The surface this nanobody covers on its target, a DUF7662 domain-containing protein from Eubacteriales, is made of two helical stretches and a strand edge, with hydrophobic side chains bordered by charged ones. Every structure and effect here comes from a model's prediction and scoring of the interface, not from measurement.

Target: MGMPKGDKYIGLTRFLEKSNEDKLTLSFAQIESLIGDSLPLSAKVHRAFWSNTKTHSVAYGWMNANYRTIDVDLGNELITFKKS

Starting nanobody, the first lead: QVKLEESGGGSVQAGGSLRLSCAASGHISSVAFMGWFRQVPGKEREGVARILLGDGYIWYADSVRDRFTISQDNAKNTVYLQMNSLKLEDTAIYYCTLVQVGGGGASLANQVWGQGTQVTVSS

The two are predicted to dock like this:
């Protein structure tokens, strides 16, 4: 039985699914608002945190919506998601 | 530009109730995430309750889950936070926020915040 991936990250999933945009750029603050919680420090300092692998539970947020990260801009605190 | 107008704050004794309102004006996309955050001075802002308009997905912080209820009116541009069984630790400035796509196929989301409304719970 897998761990629940719902409540914490599902806000991001639902937002991306309903937006239905080919590409969408979100700031860290916007992602935090969608998930209702702060991002860990590793999200703000390591590009690998945003990789398109389900090794981190947060990746389920965008990958379950059939999006992938295509740009990680740590300096401006922006992540660009593209519909898969 | 979207603007948010919060109302309904005030002072109440512990155990009492308050109802906050947040009305959005301006262009609102068909998909918008609206929610309430709160901040005690000197501490980080924390999420309280949020709702994906139209979809109806709702999330609550554990500390308020059985006491607070977020809802939207039929117009979908106003959300409410019913706060029951208020405790001293609920004292904070409450902020409404809205996150939406930029509209018209824009690739950048937009986020706005209200000015905040004070909730004070006394014993």
């Amino acid at each position: 039985m897998g761990m629940p991936k719902g409540d914490k990250y599902i806000g991001l999933t639902r937002f991306l699914e309903k937006s239905n945009e080919d590409k969408l750029t979100l700031s860290f603050a916007q992602i935090e608002s969608l998930i209702g919680d702060s991002l860990p420090l590793s999200a703000k300092v390591h590009r690998a945190f945003w990789s398109n692998t389900k090794t981190h539970s947060v990746a389920y947020g965008w990958m379950n919506a059939n999006y992938r990260t295509i740009d990680v801009d740590l300096g401006n605190e922006l992540i660009t998601f593209k519909k898969s | 530009q979207v603007k948010l107008e919060e109302s309904g704050g005030g002072s109440v004794q512990a155990g009492g109730s308050l109802r906050l309102s947040c009305a959005a004006s301006g262009h609102i996309s068909s998909v918008a995430f609206m929610g309430w955050f709160r901040q005690v001075p000197g501490k980080e802002r924390e999420g309280v309750a949020r709702i994906l308009l139209g979809d109806g997905y709702i999330w609550y912080a554990d500390s308020v889950r059985d006491r607070f209820t977020i809802s939207q009116d039929n117009a979908k541009n106003t959300v409410y936070l019913q706060m029951n069984s208020l405790k001293l630790e609920d004292t904070a400035i409450y902020y409404c926020t809205l996150v939406q796509v930029g509209g018209g196929g824009a690739s950048l989301a937009n986020q706005v915040w209200g000015q905040g409304t004070q909730v004070t719970v006394s014993s």

Numbering is sequential along each chain, and every substitution is made in the current lead.

Problem: The binder's Phe33, in CDR1, packs against target Phe15 and Leu34, and Tyr57, in CDR2, against target Ile10 and Arg14. What happens with tyrosine in place of Phe33 and valine in place of Tyr57?

Solution: Predicted affinity falls sharply. Tyr33 adds a hydrogen bond to the target's Gly11 backbone, but Val57 misses Ile10, and the binder's Asp55 loses its salt bridge to Arg14. Those losses may outweigh the new bond.

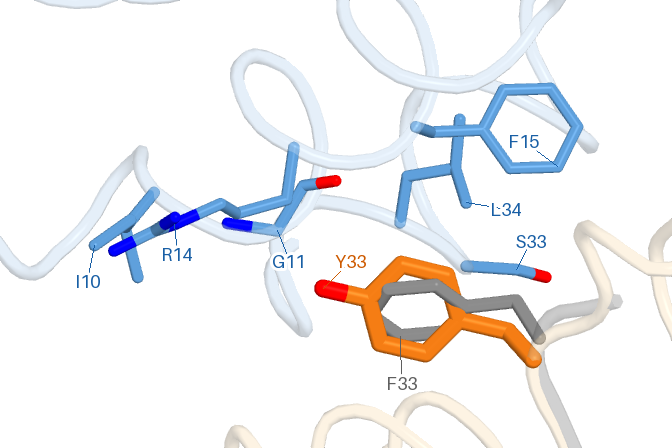
Tyrosine (orange) in place of Phe33 (gray), with target residues including Gly11, Phe15 and Leu34 in blue. These views use one predicted model apiece and draw its polar contacts as dashes; the text goes by what most predictions agree on, which may be fewer bonds.

Problem: Ala109, in CDR3, hydrogen-bonds through its backbone to target Thr25 and Gln30. How does methionine in place of Ala109 fare?

Solution: It ranks far lower, and the model cannot place the binder reliably. A backbone held so close to the target probably leaves little room for a long side chain.

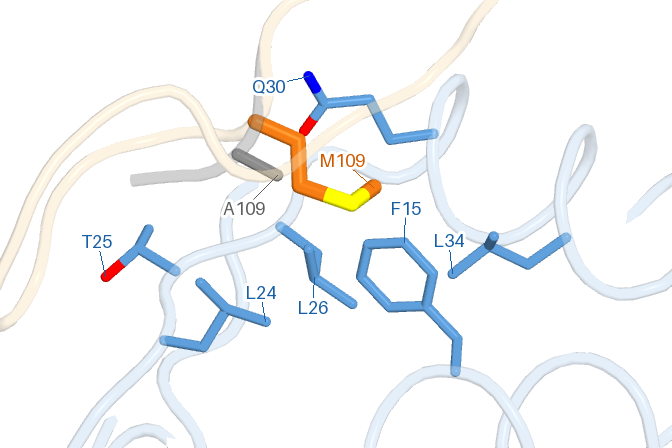
Methionine in place of Ala109, near target Phe15, Leu24 and Leu26.

Problem: Val101, in CDR3, touches target Phe15, Glu21 and Leu24. What about leucine in place of Val101, isoleucine in place of Phe33 and threonine in place of Ala109?

Solution: The variant is inferior by the score. Ile33 keeps its partners, and Leu101 trades target Phe15 for Ser19. Thr109 reaches target Phe15, Leu24 and Leu26 but loses the Thr25 bond, which suggests crowding, though no substitution is isolated.

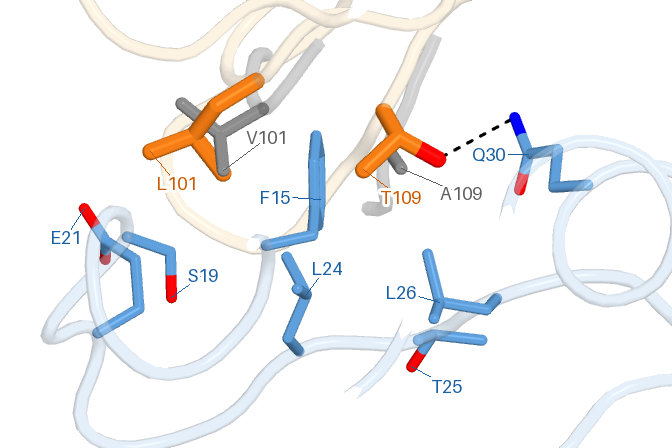
Threonine in place of Ala109 and leucine in place of Val101, near target Phe15, Leu24 and Thr25.

Problem: Ser107, in CDR3, rests on target Lys23 and pairs backbones with Thr25. What follows from valine in place of Ser107, plus leucine in place of Val101?

Solution: Computed binding goes down. Leu101 contacts target Phe15, Ser19 and Leu24, while Val107 meets Leu24 but gives up the Thr25 bond. A branched side chain may disturb the pairing with this strand.

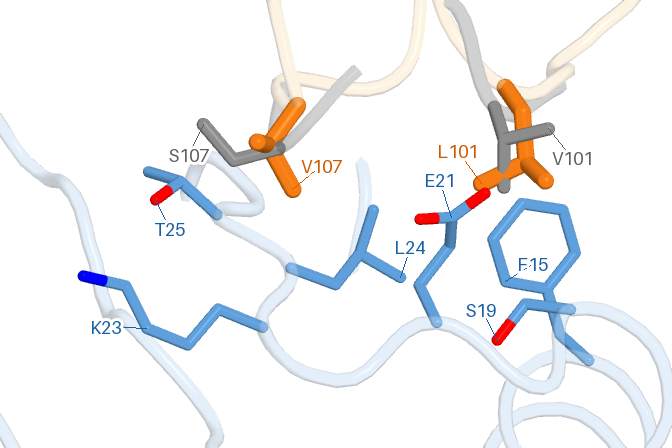
Leucine in place of Val101 and valine in place of Ser107, near target Lys23, Leu24 and Thr25.

Problem: Ala106, in CDR3, has no lasting contact with the target. Does threonine in place of Ala106 matter?

Solution: The score hardly moves, presumably because threonine also stays clear of the target.

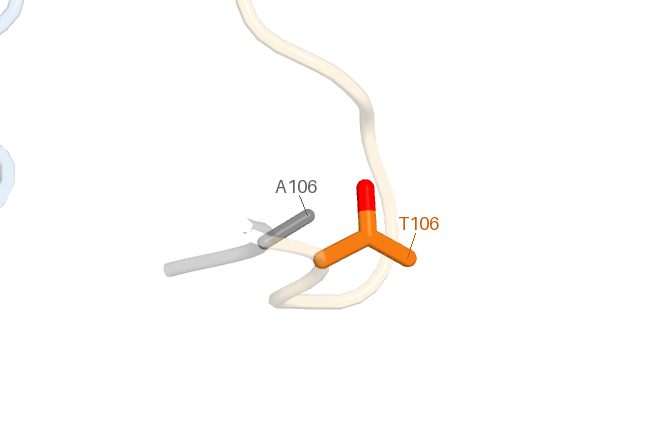
Threonine in place of Ala106, with no target residue near enough to draw.

Problem: What does glycine in place of Ser107, the neighbor of target Lys23 and Thr25, do?

Solution: Predicted affinity rises, and this becomes the current lead. Gly107 keeps its backbone bond to Thr25, although the Lys23 contact goes, as does the bond from the binder's Ala109 to Thr25. The contacts do not explain the gain; perhaps glycine lets the loop sit with less strain.

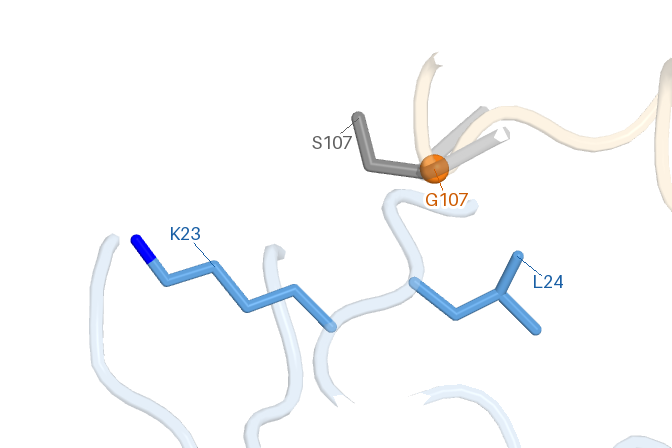
Glycine in place of Ser107, beside target Lys23 and Leu24.

Problem: Phe33 now touches target Gly11, Phe15 and Leu34, while Gly54, in CDR2, has no steady partner. How do tyrosine in place of Phe33 and serine in place of Gly54 rank?

Solution: They rank lower. Tyr33 keeps the packing and hydrogen-bonds to the backbone of target Ser33 and Leu34; Ser54 grazes target Lys18. Burying a hydroxyl may cost more than those bonds repay.

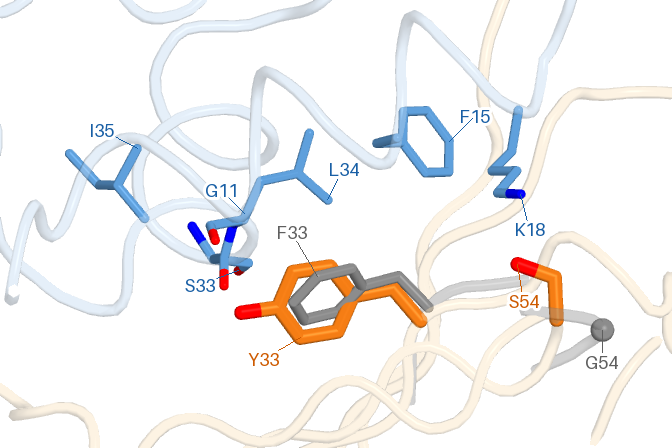
Tyrosine in place of Phe33 and serine in place of Gly54, near target Phe15, Lys18 and Leu34.

Problem: In CDR3, Val99 sits against target Phe15 and Leu34, and Asn110 brushes Gln30. What comes of alanine in place of Val99 and histidine in place of Asn110?

Solution: The calculation strongly disfavors the pair and finds no dependable arrangement. Alanine may leave a gap in the hydrophobic center, though histidine could contribute.

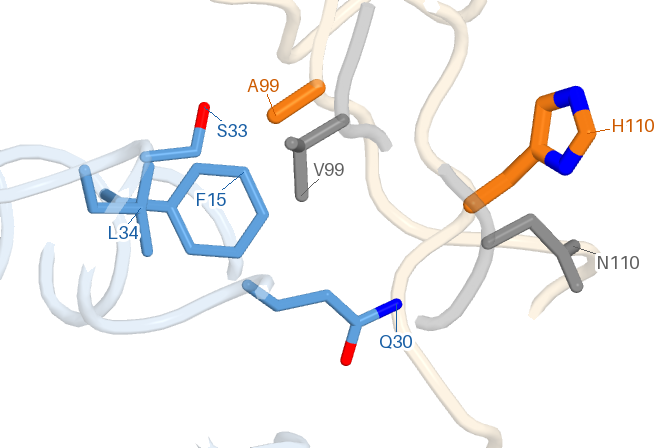
Alanine in place of Val99 and histidine in place of Asn110, near target Phe15, Gln30 and Leu34.

Problem: Val31, in CDR1, covers target Phe15, Lys18 and Ser19, and Ala109 still bonds to Gln30. What about glycine in place of Val31 and asparagine in place of Ala109?

Solution: Computed binding drops steeply, and the binder's placement is uncertain. Either lost packing at 31 or added bulk at 109 could be responsible.

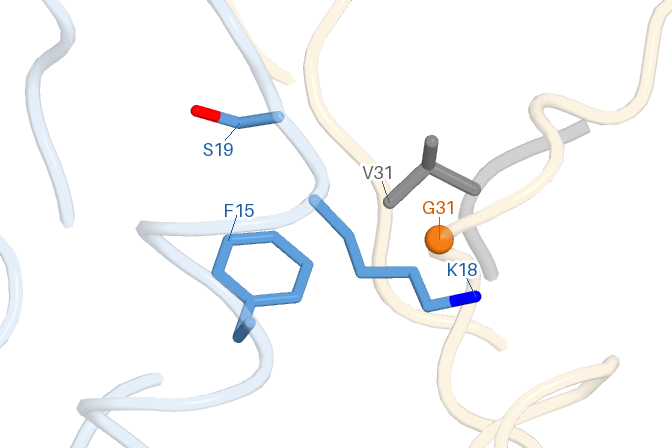
Glycine in place of Val31, beside target Phe15, Lys18 and Ser19.

Problem: Asp55, in CDR2, forms a salt bridge with target Arg14 and touches Lys18; Gln111, in CDR3, touches target Gln30 and hydrogen-bonds to Ser33. What happens with phenylalanine in place of Asp55, alanine in place of Gln111 and tyrosine in place of Phe33?

Solution: This variant is far inferior by the score, with no trustworthy model of the complex. Removing polar partners on both flanks plausibly hurts, but the three effects cannot be separated.

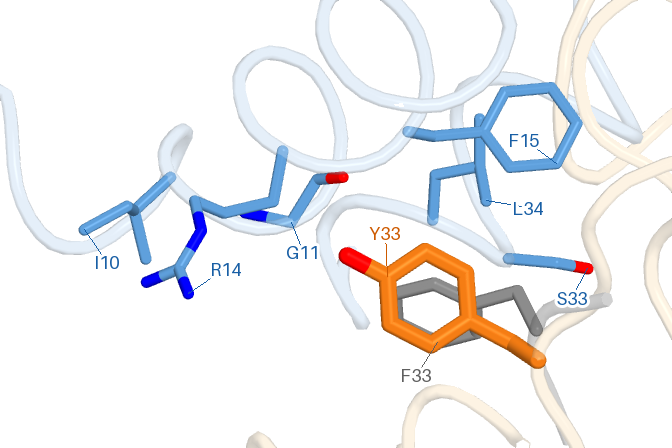
Tyrosine in place of Phe33, overlaid on the earlier design's pose, near target Gly11, Phe15 and Leu34.

Problem: Tyr57 lies on target Ile10 and Arg14, and Leu108, in CDR3, on Thr25. How do phenylalanine in place of Tyr57 and valine in place of Leu108 fare?

Solution: The calculation favors them, and both enter the current lead. Phe57 keeps the same partners, while Val108 only skims target Leu24 and Thr25. A plain ring may suit isoleucine and arginine's aliphatic stem, but either substitution could supply the gain.

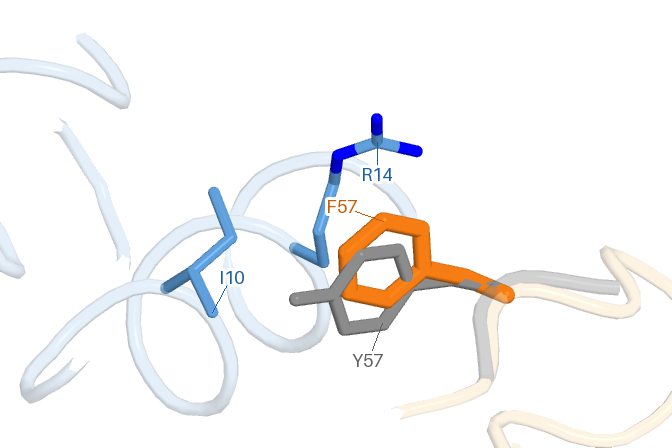
Phenylalanine in place of Tyr57, against target Ile10 and Arg14.

Problem: Trp59, in CDR2, contacts target Gly11, Val99 contacts Phe15, and Asn110 lightly meets Gln30. What follows from methionine in place of Trp59, proline in place of Val99 and aspartate in place of Asn110?

Solution: Predicted affinity falls a long way. Met59 adds target Ile10 and Asp110 remains marginal, but Pro99 shifts to Leu34, and the binder's Phe33 also leaves Phe15. Uncovering that target ring is a likely cost.

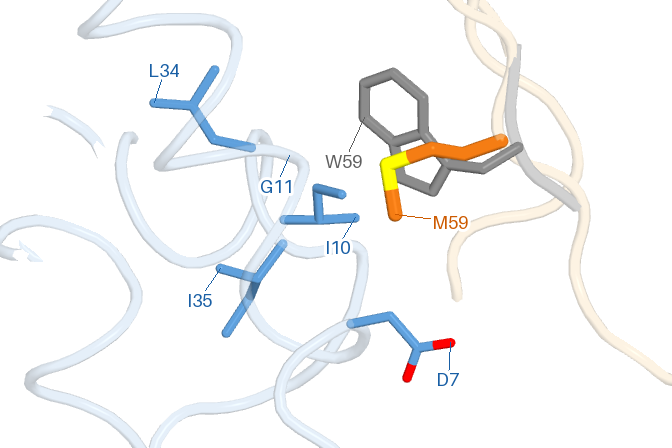
Methionine in place of Trp59, near target Ile10, Gly11 and Leu34.

Problem: Phe57 packs against target Ile10 and Arg14, and Gln100, in CDR3, grazes Phe15. What about tyrosine in place of Phe57 and arginine in place of Gln100?

Solution: The variant ranks lower. Tyr57 gains a hydrogen bond to the target's Gly11 backbone, Arg100 stays peripheral, and the binder's Gly47 and Arg50 lose target Gly36. This fits a preference for phenylalanine at 57 without proving it.

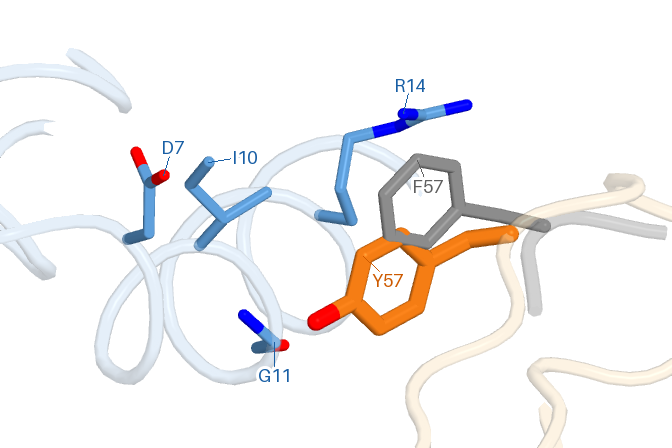
Tyrosine in place of Phe57, near target Ile10, Gly11 and Arg14.

Problem: Arg50, in CDR2, hydrogen-bonds to the target's Ile35 backbone and touches Gly36; Phe33 and Val99 share target Phe15. What do lysine in place of Arg50, tyrosine in place of Phe33 and isoleucine in place of Val99 do?

Solution: Computed binding goes far down. Lys50 makes only glancing contacts, Tyr33 trades target Ser33 for Gly11, and Ile99 spreads onto Ser33 and Leu34. Tyrosine at 33 again accompanies a loss, so it is suspect, although never tested alone.

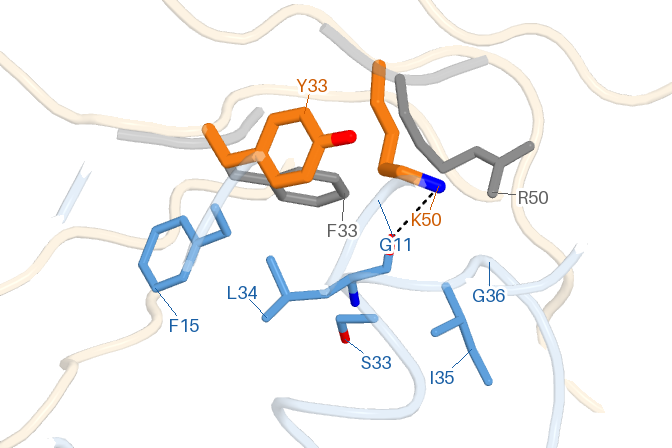
Tyrosine in place of Phe33 and lysine in place of Arg50, near target Phe15, Leu34 and Ile35.

Problem: Phe57 covers target Ile10 and Arg14, Gly107 bonds to Thr25, and Val108 skims the same strand. How do threonine in place of Phe57, aspartate in place of Gly107 and serine in place of Val108 fare?

Solution: They are disfavored by the calculation. Thr57 scarcely reaches Arg14, and Ser108 remains marginal. Asp107 keeps the backbone bond but sits near target Glu21, so charge repulsion may compound the loss of the ring.

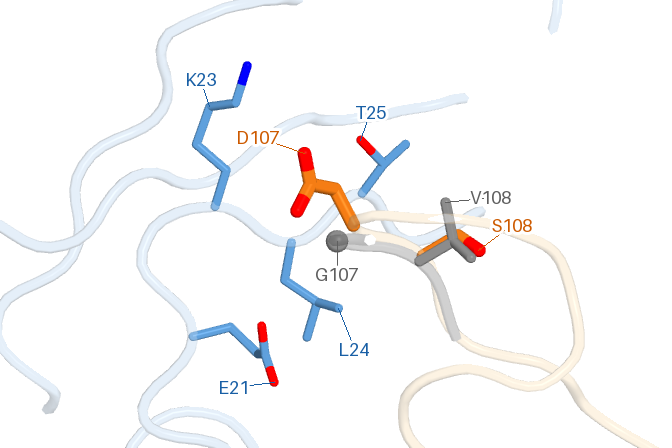
Aspartate in place of Gly107 and serine in place of Val108, near target Glu21, Lys23 and Thr25.

Problem: Gly104, in CDR3, has no regular target partner. What does proline in place of Gly104 do?

Solution: Predicted affinity is essentially unchanged. Proline just brushes target Glu21, and this part of the loop seems to tolerate stiffening.

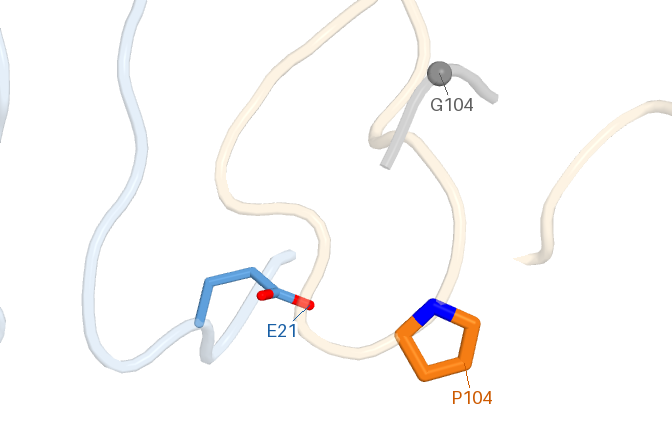
Proline in place of Gly104, near target Glu21, with the old binder overlaid on the new pose.

Problem: Phe33 touches target Phe15, Ser33 and Leu34; Arg50 holds Ile35 and Gly36; Val101 meets Phe15, Ser19 and Glu21. What happens with methionine in place of Phe33, glycine in place of Arg50 and leucine in place of Val101?

Solution: The variant is superior by the score and becomes the current lead. Met33 keeps only Leu34, Gly50 has no steady contact, and Leu101 exchanges Glu21 for target Leu24. The binder's Trp59 now packs on Ile35 and hydrogen-bonds to the Leu34 backbone, perhaps using room that arginine vacates. Leu101 also appears in two lower-ranking variants, so credit belongs to the combination.

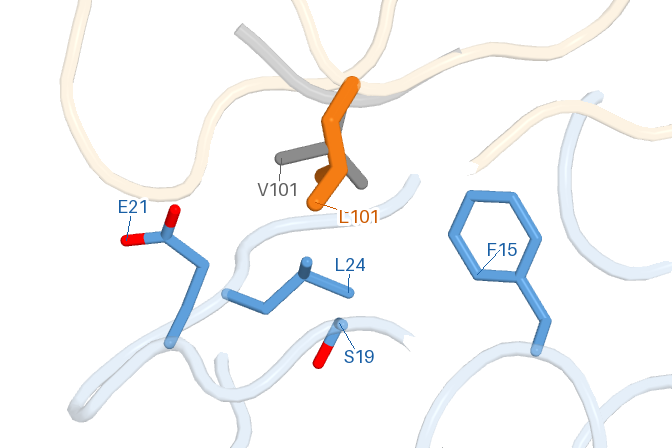
Leucine in place of Val101, near target Phe15, Ser19 and Leu24.

Problem: Ser30, in CDR1, barely reaches target Lys18. What about aspartate in place of Ser30?

Solution: Computed binding stays about level, and the current lead stands. Aspartate also only grazes Lys18, apparently too loosely for the opposite charges to help.

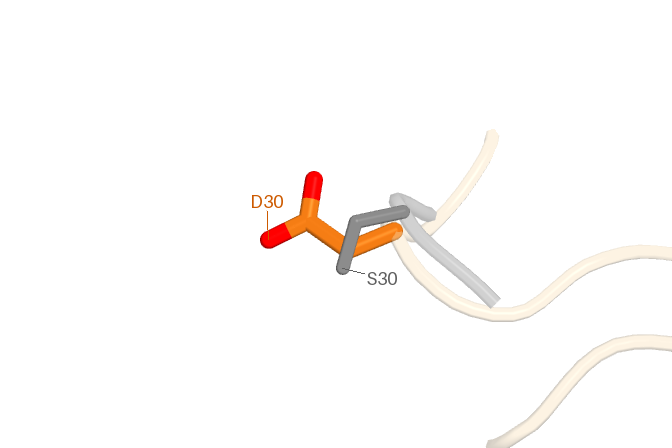
Aspartate in place of Ser30, with no target residue near enough to draw.

The best design carries Met33, Gly50, Phe57, Leu101, Gly107 and Val108. It ranks far higher than the start, with a confidently predicted interface.

Its sequence: QVKLEESGGGSVQAGGSLRLSCAASGHISSVAMMGWFRQVPGKEREGVAGILLGDGFIWYADSVRDRFTISQDNAKNTVYLQMNSLKLEDTAIYYCTLVQLGGGGAGVANQVWGQGTQVTVSS

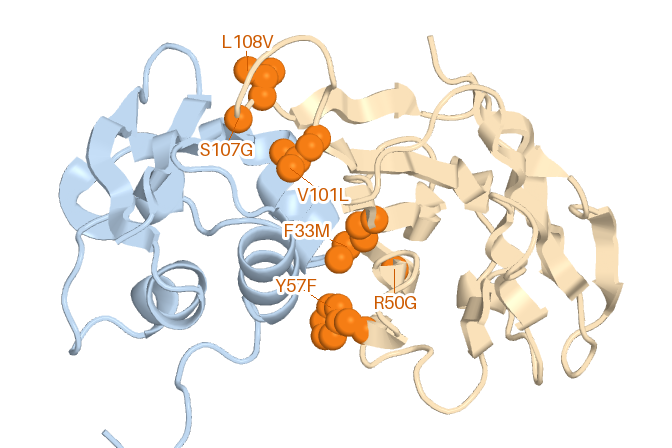
The final complex, target in pale blue and binder in pale orange, with side chains that differ from the start as orange spheres.

For this target, the predictions favor hydrophobic cover over its Phe15, Leu24 and Leu34, supplied by the binder's Val31, Met33, Val99 and Leu101. They favor phenylalanine at binder position 57 over target Ile10 and Arg14, with Asp55 retained for the salt bridge. Toward target Ser33 through Gly36, the preferred design combines Phe37, Trp59 and a hydrogen-bonding Gln111 with glycine at 50.

Small residues are preferred at binder positions 107 and 109, whose backbones bond to target Thr25 and Gln30, while the changes tried at 30, 104 and 106 make little difference. The predictions argue against enlarging Ala109 and, less firmly because other substitutions accompany them, against tyrosine at 33, small side chains at 31 or 57, alanine or proline at 99, and an acid near target Glu21.